# Reshaping an antibody against a Rieske domain protein

The target was a Rieske domain-containing protein from Pseudomonadota, and the binder was an antibody Fv of 236 residues. Every structure and every change in binding described here was predicted by computer, not measured.

Target sequence: MSDYQAAAPLDQITPGQVHAVAFAGHMIGLTLLADGSPRAFQSLCPHDKANLAGGRIEGCTLHCPRHFARFDLDDGAVSAGWRIDDLKIYPARISAGQVEVDAAAVRANPPEGRKTVWIMG

Starting antibody: VH: EVQLVESGGGLVQPGGSLRLSCAASGFTFSDYLMNWVRQAPGKGLEWVSYIYSDGSQKYYADSVKGRFTISRDNAKNSLYLQMNSLRAEDTAVYYCARFATYTIIGGKKVEGAYWGQGTLVTVSS VL: DIVMTQSPLSLPVTPGEPASISCRSSQSLLASKILNLLDWYLQKPGQSPQLLIYLAKRRDSGVPDRFSGSGSGTDFTLKISRVEAEDVGVYYCMQTYTLATFGQGTRLEIK

This is the structural model for those sequences.
Amino acid sequence: MSDYQAAAPLDQITPGQVHAVAFAGHMIGLTLLADGSPRAFQSLCPHDKANLAGGRIEGCTLHCPRHFARFDLDDGAVSAGWRIDDLKIYPARISAGQVEVDAAAVRANPPEGRKTVWIMG
Amino acid sequence: EVQLVESGGGLVQPGGSLRLSCAASGFTFSDYLMNWVRQAPGKGLEWVSYIYSDGSQKYYADSVKGRFTISRDNAKNSLYLQMNSLRAEDTAVYYCARFATYTIIGGKKVEGAYWGQGTLVTVSS
Amino acid sequence: DIVMTQSPLSLPVTPGEPASISCRSSQSLLASKILNLLDWYLQKPGQSPQLLIYLAKRRDSGVPDRFSGSGSGTDFTLKISRVEAEDVGVYYCMQTYTLATFGQGTRLEIK
Repeated sequence: MSDYQAAAPLDQITPGQVHAVAFAGHMIGLTLLADGSPRAFQSLCPHDKANLAGGRIEGCTLHCPRHFARFDLDDGAVSAGWRIDDLKIYPARISAGQVEVDAAAVRANPPEGRKTVWIMG
Repeated sequence: EVQLVESGGGLVQPGGSLRLSCAASGFTFSDYLMNWVRQAPGKGLEWVSYIYSDGSQKYYADSVKGRFTISRDNAKNSLYLQMNSLRAEDTAVYYCARFATYTIIGGKKVEGAYWGQGTLVTVSS
Repeated sequence: DIVMTQSPLSLPVTPGEPASISCRSSQSLLASKILNLLDWYLQKPGQSPQLLIYLAKRRDSGVPDRFSGSGSGTDFTLKISRVEAEDVGVYYCMQTYTLATFGQGTRLEIK
């Protein structure tokens, strides 16, 4: 069910910075944590579609560049006090000098999401 | 359990051709970049080629470029090496290998390396 | 191509004594400022190679703690704190920074 494919050369990824890449027909964010472990996630903030390539990473936490929202890069959990979706996280690994990402996970839960129309009942 | 089983080796004359196969089992073959590595009798390991998990990119050592072609069939869990214009220096045991992959640094989550037992190719007049 | 150079090529060791194997690369293997893309393998007589150390200094699962790796950039070392008879074989360093390249191998023998 998984479908790991090369997403970026490892030497193009700077630890603690978000690197936006085209992958599996979508734009995703990639980073390395300080221990060298890779993380892959949706490129747009779930709150306002802000480009998370401008975001800041502290420890295992991604800070949205426009708002106070923070996301845990292990499970995507949004910081307390926010009523928005968690950040979509995708399985990632390092193989042969590449960051690989599970393309099946990206296709099943795309960064763009689905359009949701709130119909007030 | 992960298994890699090479076949197709044998005796061939210089200038001849052989096709090696590697049957994979015990893991999702289509998720992994795969390698061929060879070892001439009494000599060290020499990387030959690798191919991306989806077959989209293929790379070769200079010593075999233009003569060898790596391919894969993910539906059959099989890796192939087509060897043309064989030379005496191509005589070796050929291994199919999956190299290590790393998801968390510090030894917490590493998928180890796996190698087959190899198949002998002898290129001799 | 990245050239990997090991020394010594032959290493006779008395059981219980330490051993040290050097590996030098022609280019830095340090990716993303924090990851050295260098692995160490042991090939025991009559066997396929087996992974010992990945990313220069991390032991693979099941590898005894008498094996340790160190180094960064272009210079790497594999150490065995106390050699045992089962450690006999040929040790290879391998880079995966650009494609893949093995060192020439170091044959460890018991004297």

Heavy- and light-chain residues carry the prefixes H: and L:, while residues without a prefix belong to the target. Numbering runs sequentially along each chain rather than following an antibody scheme.

In the starting model, the heavy chain's first two binding loops, CDR-H1 and CDR-H2, lay against the target's N-terminal stretch from Ser2 to Ala6. CDR-H3 ran along the strand carrying Arg93, Ile94 and Ser95, and also reached Ser37. On the light chain, CDR-L1 gathered around Leu10, which sits in a short helix, and CDR-L3 hydrogen-bonded to neighbouring Asp11. Each round put one or two mutations into the template, meaning the best design up to that point.

Round 1. The verdict on leucine in place of L:Ala31 was greatly reduced predicted binding. The alanine, in CDR-L1, had rested against Leu10, and with leucine there the antibody could not be placed reliably on the target. A larger hydrophobic side chain can improve packing when it has a gap to fill, but here the methyl group probably used most of the available room.

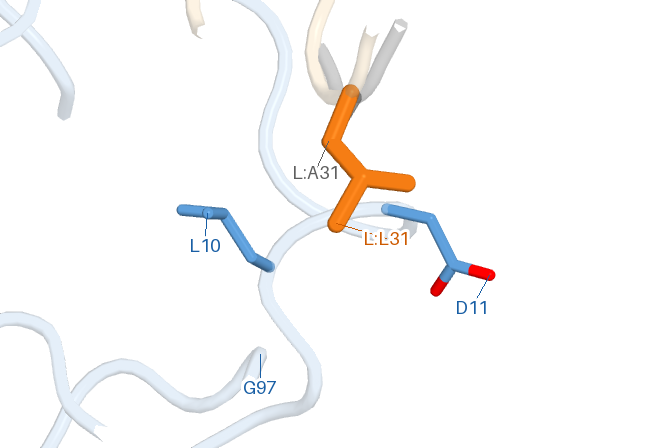
Leucine in place of L:Ala31 near Leu10, Asp11 and Gly97, with the old side chain in gray, the new one in orange and target residues in blue. The close-ups each come from a single predicted structure, whose polar contacts are dashed; the text goes by what most predictions agree on, which may be fewer bonds.

Round 2. Once serine was introduced in place of both H:Asp31 and L:Ala100, the antibody became a tighter binder in the prediction. The CDR-H1 aspartate had hydrogen-bonded to Ser2, to the backbone of Asp3 and Tyr4, and through its own backbone to Arg93, but its negative charge sat close to Asp3. Serine kept those bonds, added one to the backbone of Ser2 and removed the like-charge pairing, while H:Ser53 gained a bond to Gln5. Position L:100, in CDR-L3, had no lasting target contact before or after. Relief of repulsion is a plausible explanation, although neither mutation was tested alone. Both went into the template.

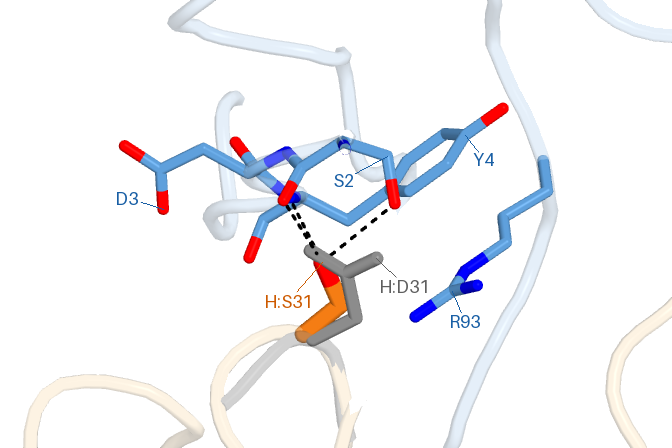
Serine in place of H:Asp31, with Ser2, Asp3, Tyr4 and Arg93.

Round 3. Benchmarked against the template, the variant with tryptophan in place of L:Tyr97 ranked lower for predicted binding. This CDR-L3 tyrosine had hydrogen-bonded to Asp11, whereas tryptophan only leaned against it. H:Ile104 picked up a contact with Pro38, but that did not compensate. A carboxylate seems to be better served here by a well-placed hydroxyl than by a broader ring, and the tyrosine stayed.

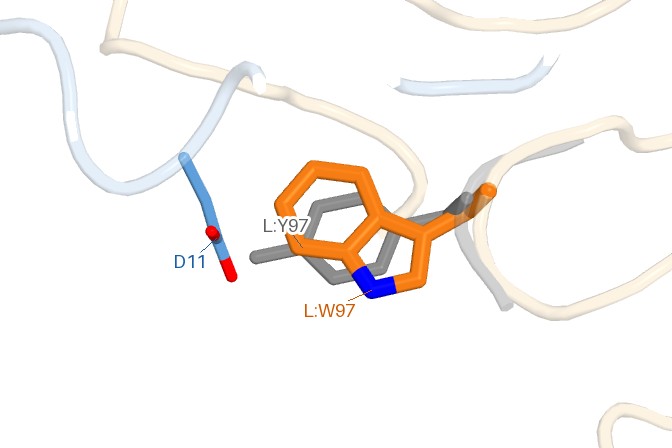
Tryptophan in place of L:Tyr97, beside Asp11.

Round 4. With aspartate in place of L:Ser32 and alanine in place of L:Tyr97, the complex showed severely impaired binding in the model. The CDR-L1 serine had hydrogen-bonded to the backbone of Leu10 and Ile13 and touched Pro15, while the tyrosine had held Asp11. No dependable binding arrangement emerged for the variant. Aspartate cannot donate a hydrogen bond as a hydroxyl does, and alanine has no polar group to offer Asp11, so either mutation could have been responsible.

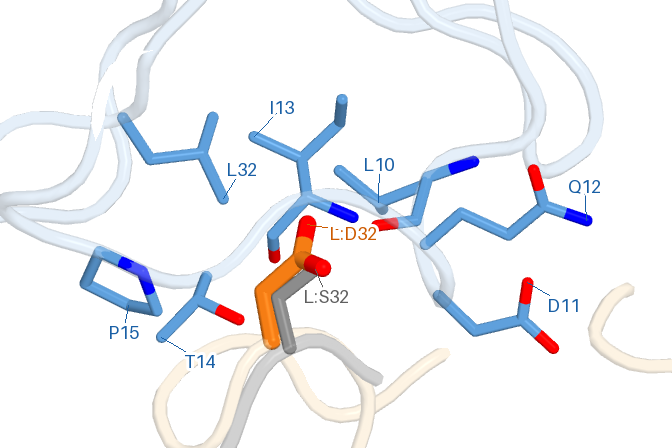
Aspartate in place of L:Ser32, overlaid on the earlier design's pose, with the stretch from Leu10 to Pro15 and Leu32.

Round 5. The variant with aspartate in place of H:Ser30 was predicted to bind the target much less tightly than the template did. The CDR-H1 serine had only grazed Asp3, and the aspartate grazed Ser2 instead. The larger changes were indirect: H:Ser31 lost its bond to the Tyr4 backbone, H:Thr101 left Arg93 and L:Ile34 left Gly36, although H:Ile105 reached Pro91. A new negative charge near Asp3 may have nudged the whole antibody out of position.

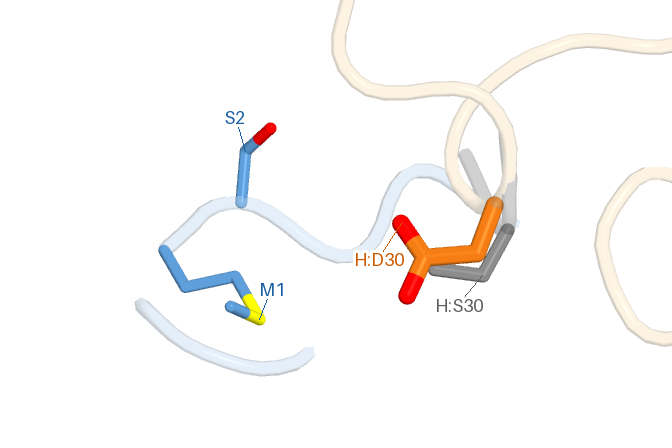
Aspartate in place of H:Ser30, with Met1 and Ser2.

Round 6. For alanine in place of H:Ser31 together with leucine in place of H:Tyr50, the computed effect was strongly unfavorable for binding. The serine had anchored the target's N-terminus, while the CDR-H2 tyrosine had only brushed Ala96. The double mutant had no convincing placement on the target. Losing the serine hydroxyl is an obvious suspect, but the tyrosine may also have supported the surrounding loops, and this round could not separate the two.

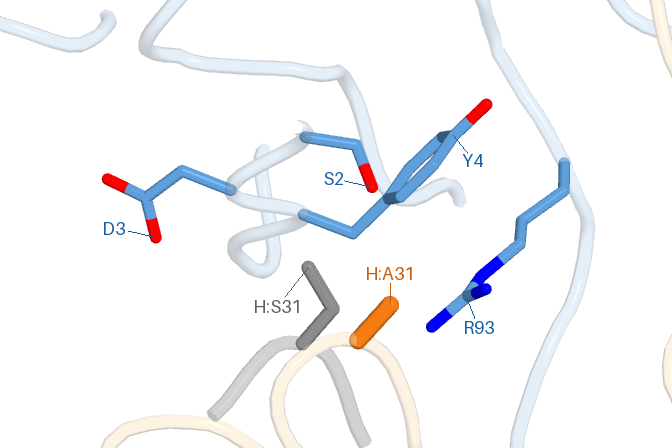
Alanine in place of H:Ser31, with Ser2, Asp3, Tyr4 and Arg93.

Round 7. The verdict on glycine in place of H:Ser53, paired with phenylalanine in place of L:Thr96, was essentially unchanged predicted binding. In CDR-H2, glycine gave up the serine's hydrogen bonds to Gln5 and the Tyr4 backbone. In CDR-L3, phenylalanine skimmed Ala96 and Gly97 just as threonine had. Either those bonds were worth little or the two mutations offset each other; the contacts did not say which. The template was left as it was.

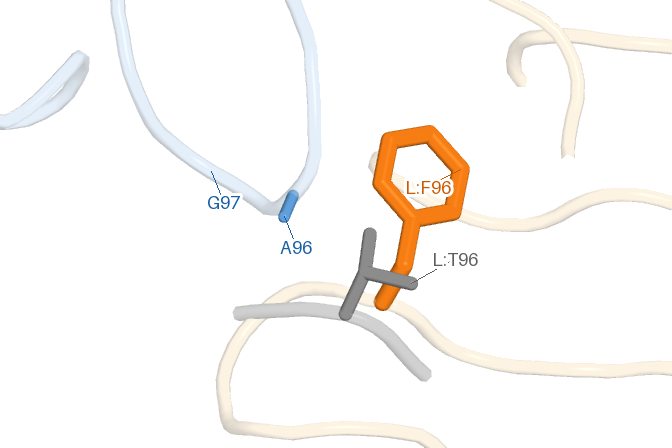
Phenylalanine in place of L:Thr96, with Ala96 and Gly97.

Round 8. Once arginine was put in place of H:Tyr32 and histidine in place of H:Asp54, the antibody became a far weaker predicted binder. The CDR-H1 tyrosine had lain against Arg93, and arginine replaced that contact with a pairing of positive charges. In CDR-H2, histidine lost the aspartate's contact with Gln5. H:Ser31 also let go of its bonds to the Ser2 side chain and Tyr4 backbone, and H:Ser53 released Gln5, while H:Ile105 met Pro91. Repulsion from Arg93 probably contributed, though the histidine may share the blame.

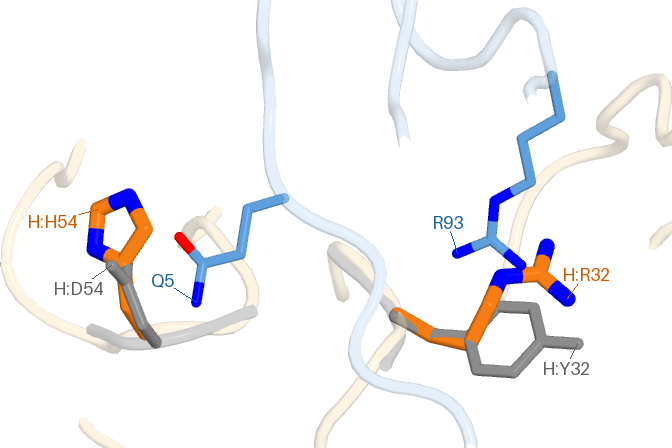
Histidine in place of H:Asp54 and arginine in place of H:Tyr32, with Gln5 and Arg93.

Round 9. Compared with the template, the variant carrying aspartate in place of H:Ser31 and isoleucine in place of H:Tyr102 ranked lower for computed binding. The restored aspartate still bonded to Ser2 and Arg93 but lacked serine's bonds to the N-terminal backbone. In CDR-H3, isoleucine preserved the backbone hydrogen bond with Ile94 but lost the tyrosine's packing against it. Further along that loop, H:Ile104 touched Pro38 and bonded to the Ala92 backbone, and H:Ile105 touched Pro91. Against those gains, H:Ser53 lost Gln5 and H:Thr101 lost Arg93. The result fitted a preference for serine at H:31 without isolating it.

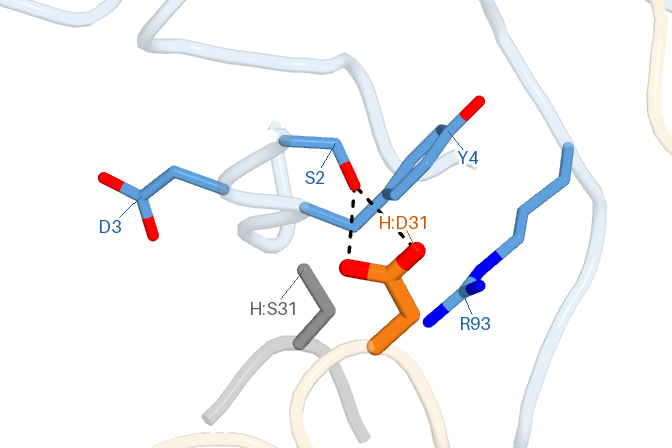
Aspartate in place of H:Ser31, with Ser2, Asp3, Tyr4 and Arg93.

Round 10. Following the introduction of leucine in place of L:Ser32, the complex showed sharply impaired predicted binding. The serine had been bonded to the backbone of Leu10 and Ile13, next to Pro15, and the mutant yielded no trustworthy model of the complex. Unlike round 4, this tested the position alone. Leucine and aspartate are both larger than serine and both lack its hydroxyl, which suggests a snug site that needs a small hydrogen-bond donor.

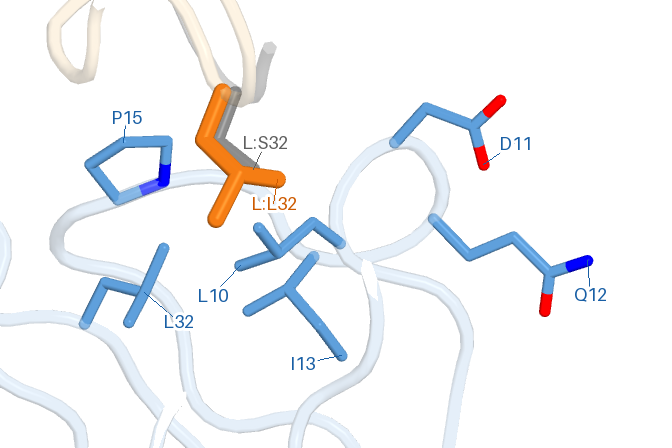
Leucine in place of L:Ser32, with Leu10, Asp11, Gln12, Ile13, Pro15 and Leu32.

Round 11. The variant with asparagine in place of L:Leu37 was expected to bind far less tightly than the template. This CDR-L1 leucine had joined L:Ala31 and L:Leu35 in a hydrophobic cradle for Leu10, and with asparagine the antibody found no reliable seat. The two side chains are similar in size, so polarity was the likelier problem: an amide pressed against leucine gives up water without gaining a hydrogen-bond partner.

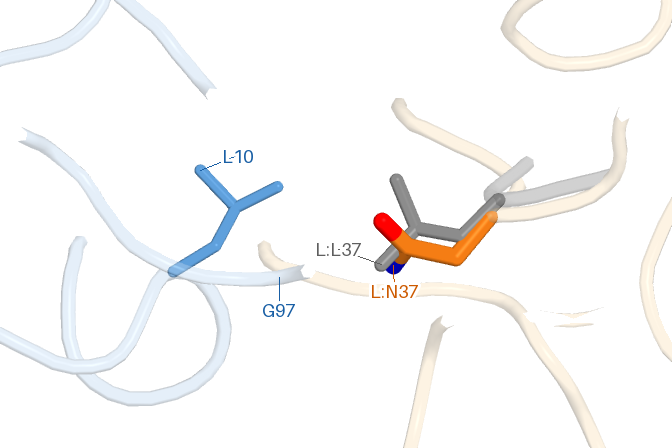
Asparagine in place of L:Leu37, with Leu10 and Gly97.

Round 12. For leucine in place of H:Ser31, the predicted effect on binding was highly unfavorable. Serine had been bonded to Ser2, Asp3, Tyr4 and Arg93, whereas the leucine variant could not be positioned with any certainty. Designs with serine or aspartate here had settled onto the target, and those with alanine or leucine had not. The position therefore appears to need a short polar side chain that can engage the N-terminus.

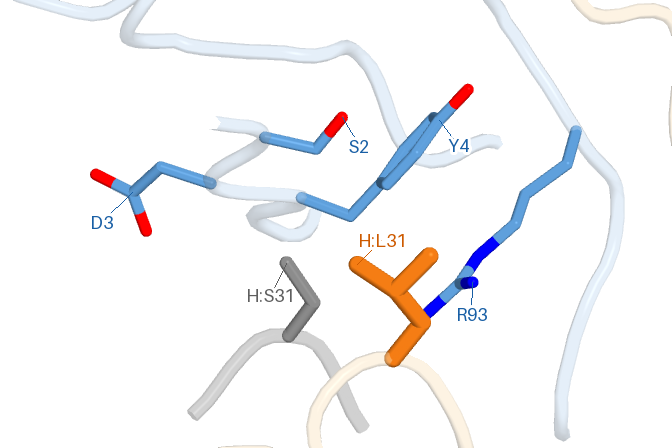
Leucine in place of H:Ser31, with Ser2, Asp3, Tyr4 and Arg93.

Round 13. The verdict on aspartate in place of H:Thr103 was a steep fall in predicted binding. The CDR-H3 threonine had made only glancing contact with Ala92 and Arg93, yet the mutation left the binding arrangement unresolved. A nearby arginine might seem to invite an acid, but a salt bridge needs the right geometry. The carboxylate may instead have been crowded against the strand and cut off from water.

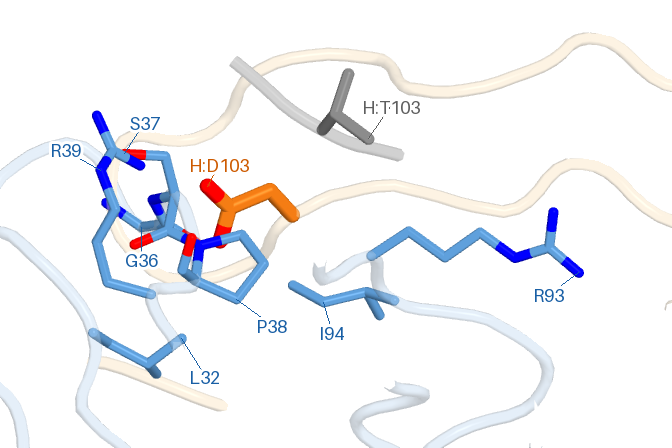
Aspartate in place of H:Thr103, overlaid on the earlier design's pose, with Leu32, Gly36 to Arg39, Arg93 and Ile94.

Round 14. Once glycine was introduced in place of H:Thr103, the antibody became a tighter predicted binder. Like threonine, glycine only brushed Ala92 and Arg93, now along with Pro38. The gains came from its neighbours, as H:Tyr102 packed against Ser37 and H:Ile105 against Pro91. Taken with round 13, this suggests that a side chain here gets in the way and that removing it lets the loop settle. The glycine joined the template.

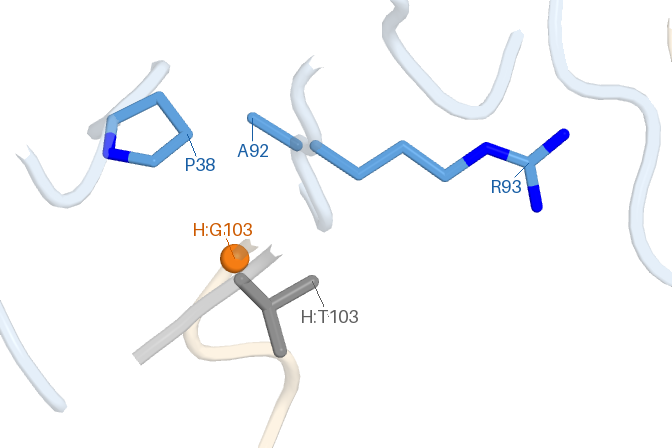
Glycine in place of H:Thr103, with Pro38, Ala92 and Arg93.

Round 15. Benchmarked against the new template, the variant with glycine in place of H:Ile104 ranked higher for predicted binding. The isoleucine had packed against Ser37 and Arg39. Glycine surrendered that packing and formed a backbone-to-backbone hydrogen bond with Ala92, while H:Tyr50 lost a contact with Ala96. Isoleucine had managed the same bond in round 9, so glycine was not essential for it, but its flexibility probably made lying along the strand easier. This mutation was carried forward too.

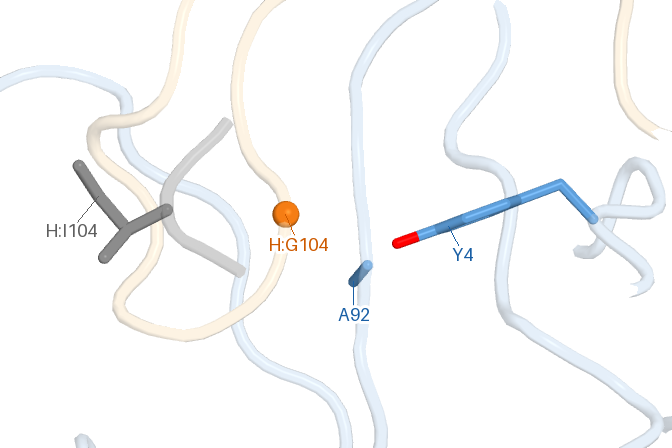
Glycine in place of H:Ile104, with Tyr4 and Ala92, and the old binder overlaid on the new pose.

Round 16. With tyrosine in place of H:Gly104 and histidine in place of L:Ala31, the complex showed badly impaired predicted binding. The glycine had been bonded to Ala92 and the alanine had touched Leu10, but the variant produced no credible fit. Histidine may have crowded Leu10, as leucine seemed to in round 1, and tyrosine may have disturbed the path of CDR-H3. Their separate effects remained unknown, and neither was kept.

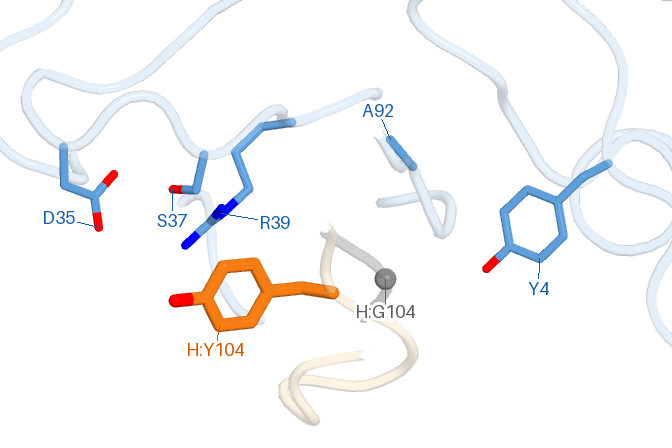
Tyrosine in place of H:Gly104, with Tyr4, Asp35, Ser37, Arg39 and Ala92.

The best design was the one from round 15, predicted to bind far better than the starting antibody. It carried serine in place of H:Asp31 and L:Ala100, and glycine in place of H:Thr103 and H:Ile104.

Final antibody: VH: EVQLVESGGGLVQPGGSLRLSCAASGFTFSSYLMNWVRQAPGKGLEWVSYIYSDGSQKYYADSVKGRFTISRDNAKNSLYLQMNSLRAEDTAVYYCARFATYGGIGGKKVEGAYWGQGTLVTVSS VL: DIVMTQSPLSLPVTPGEPASISCRSSQSLLASKILNLLDWYLQKPGQSPQLLIYLAKRRDSGVPDRFSGSGSGTDFTLKISRVEAEDVGVYYCMQTYTLSTFGQGTRLEIK

Its interface was modelled with confidence. CDR-H3 paired its backbone with Ile94 and Ala92, while the backbones of H:Gly106 and H:Gly107 bonded to Arg39 and Ser37, and H:Glu111 formed a salt bridge with Arg93. At the edges, H:Thr28 touched Met1 and L:Arg58 bonded to the backbone of Asp35.

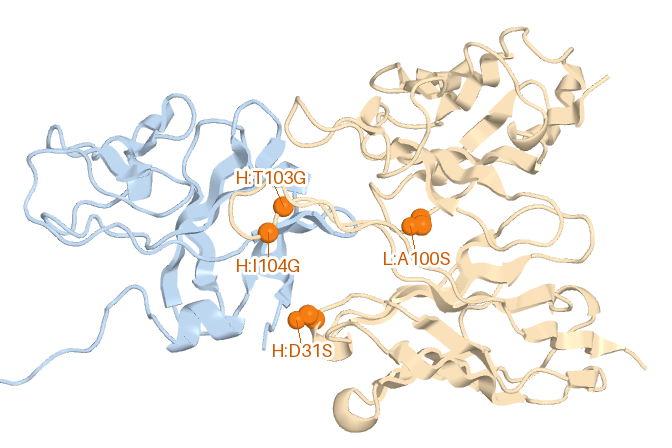
The whole final complex, with the target in pale blue, the binder in pale orange and the side chains that differ from the start as orange spheres.

For this target, the predictions favor a close fit at three patches. At the N-terminus, they favor a small, neutral hydrogen-bonding residue at H:31, and disfavor a hydrophobic side chain there or added negative charge at H:30, near Asp3. Along the strand from Ala92 to Ser95, they favor backbone pairing, with glycines at H:103 and H:104 and no acid at H:103. Designs that kept the tyrosines at H:32 and H:102 also did better, and a positive charge facing Arg93 looks best avoided, though those positions were only changed alongside others. Around Leu10 and Asp11, the predictions favor tiny alanine at L:31, the serine hydroxyl at L:32, hydrophobic leucine at L:37 and a hydrogen-bonding tyrosine at L:97. Extra bulk never improved predicted binding in these rounds, and the gains came from smaller side chains that preserved the polar anchors or appeared to let the backbone settle against the target.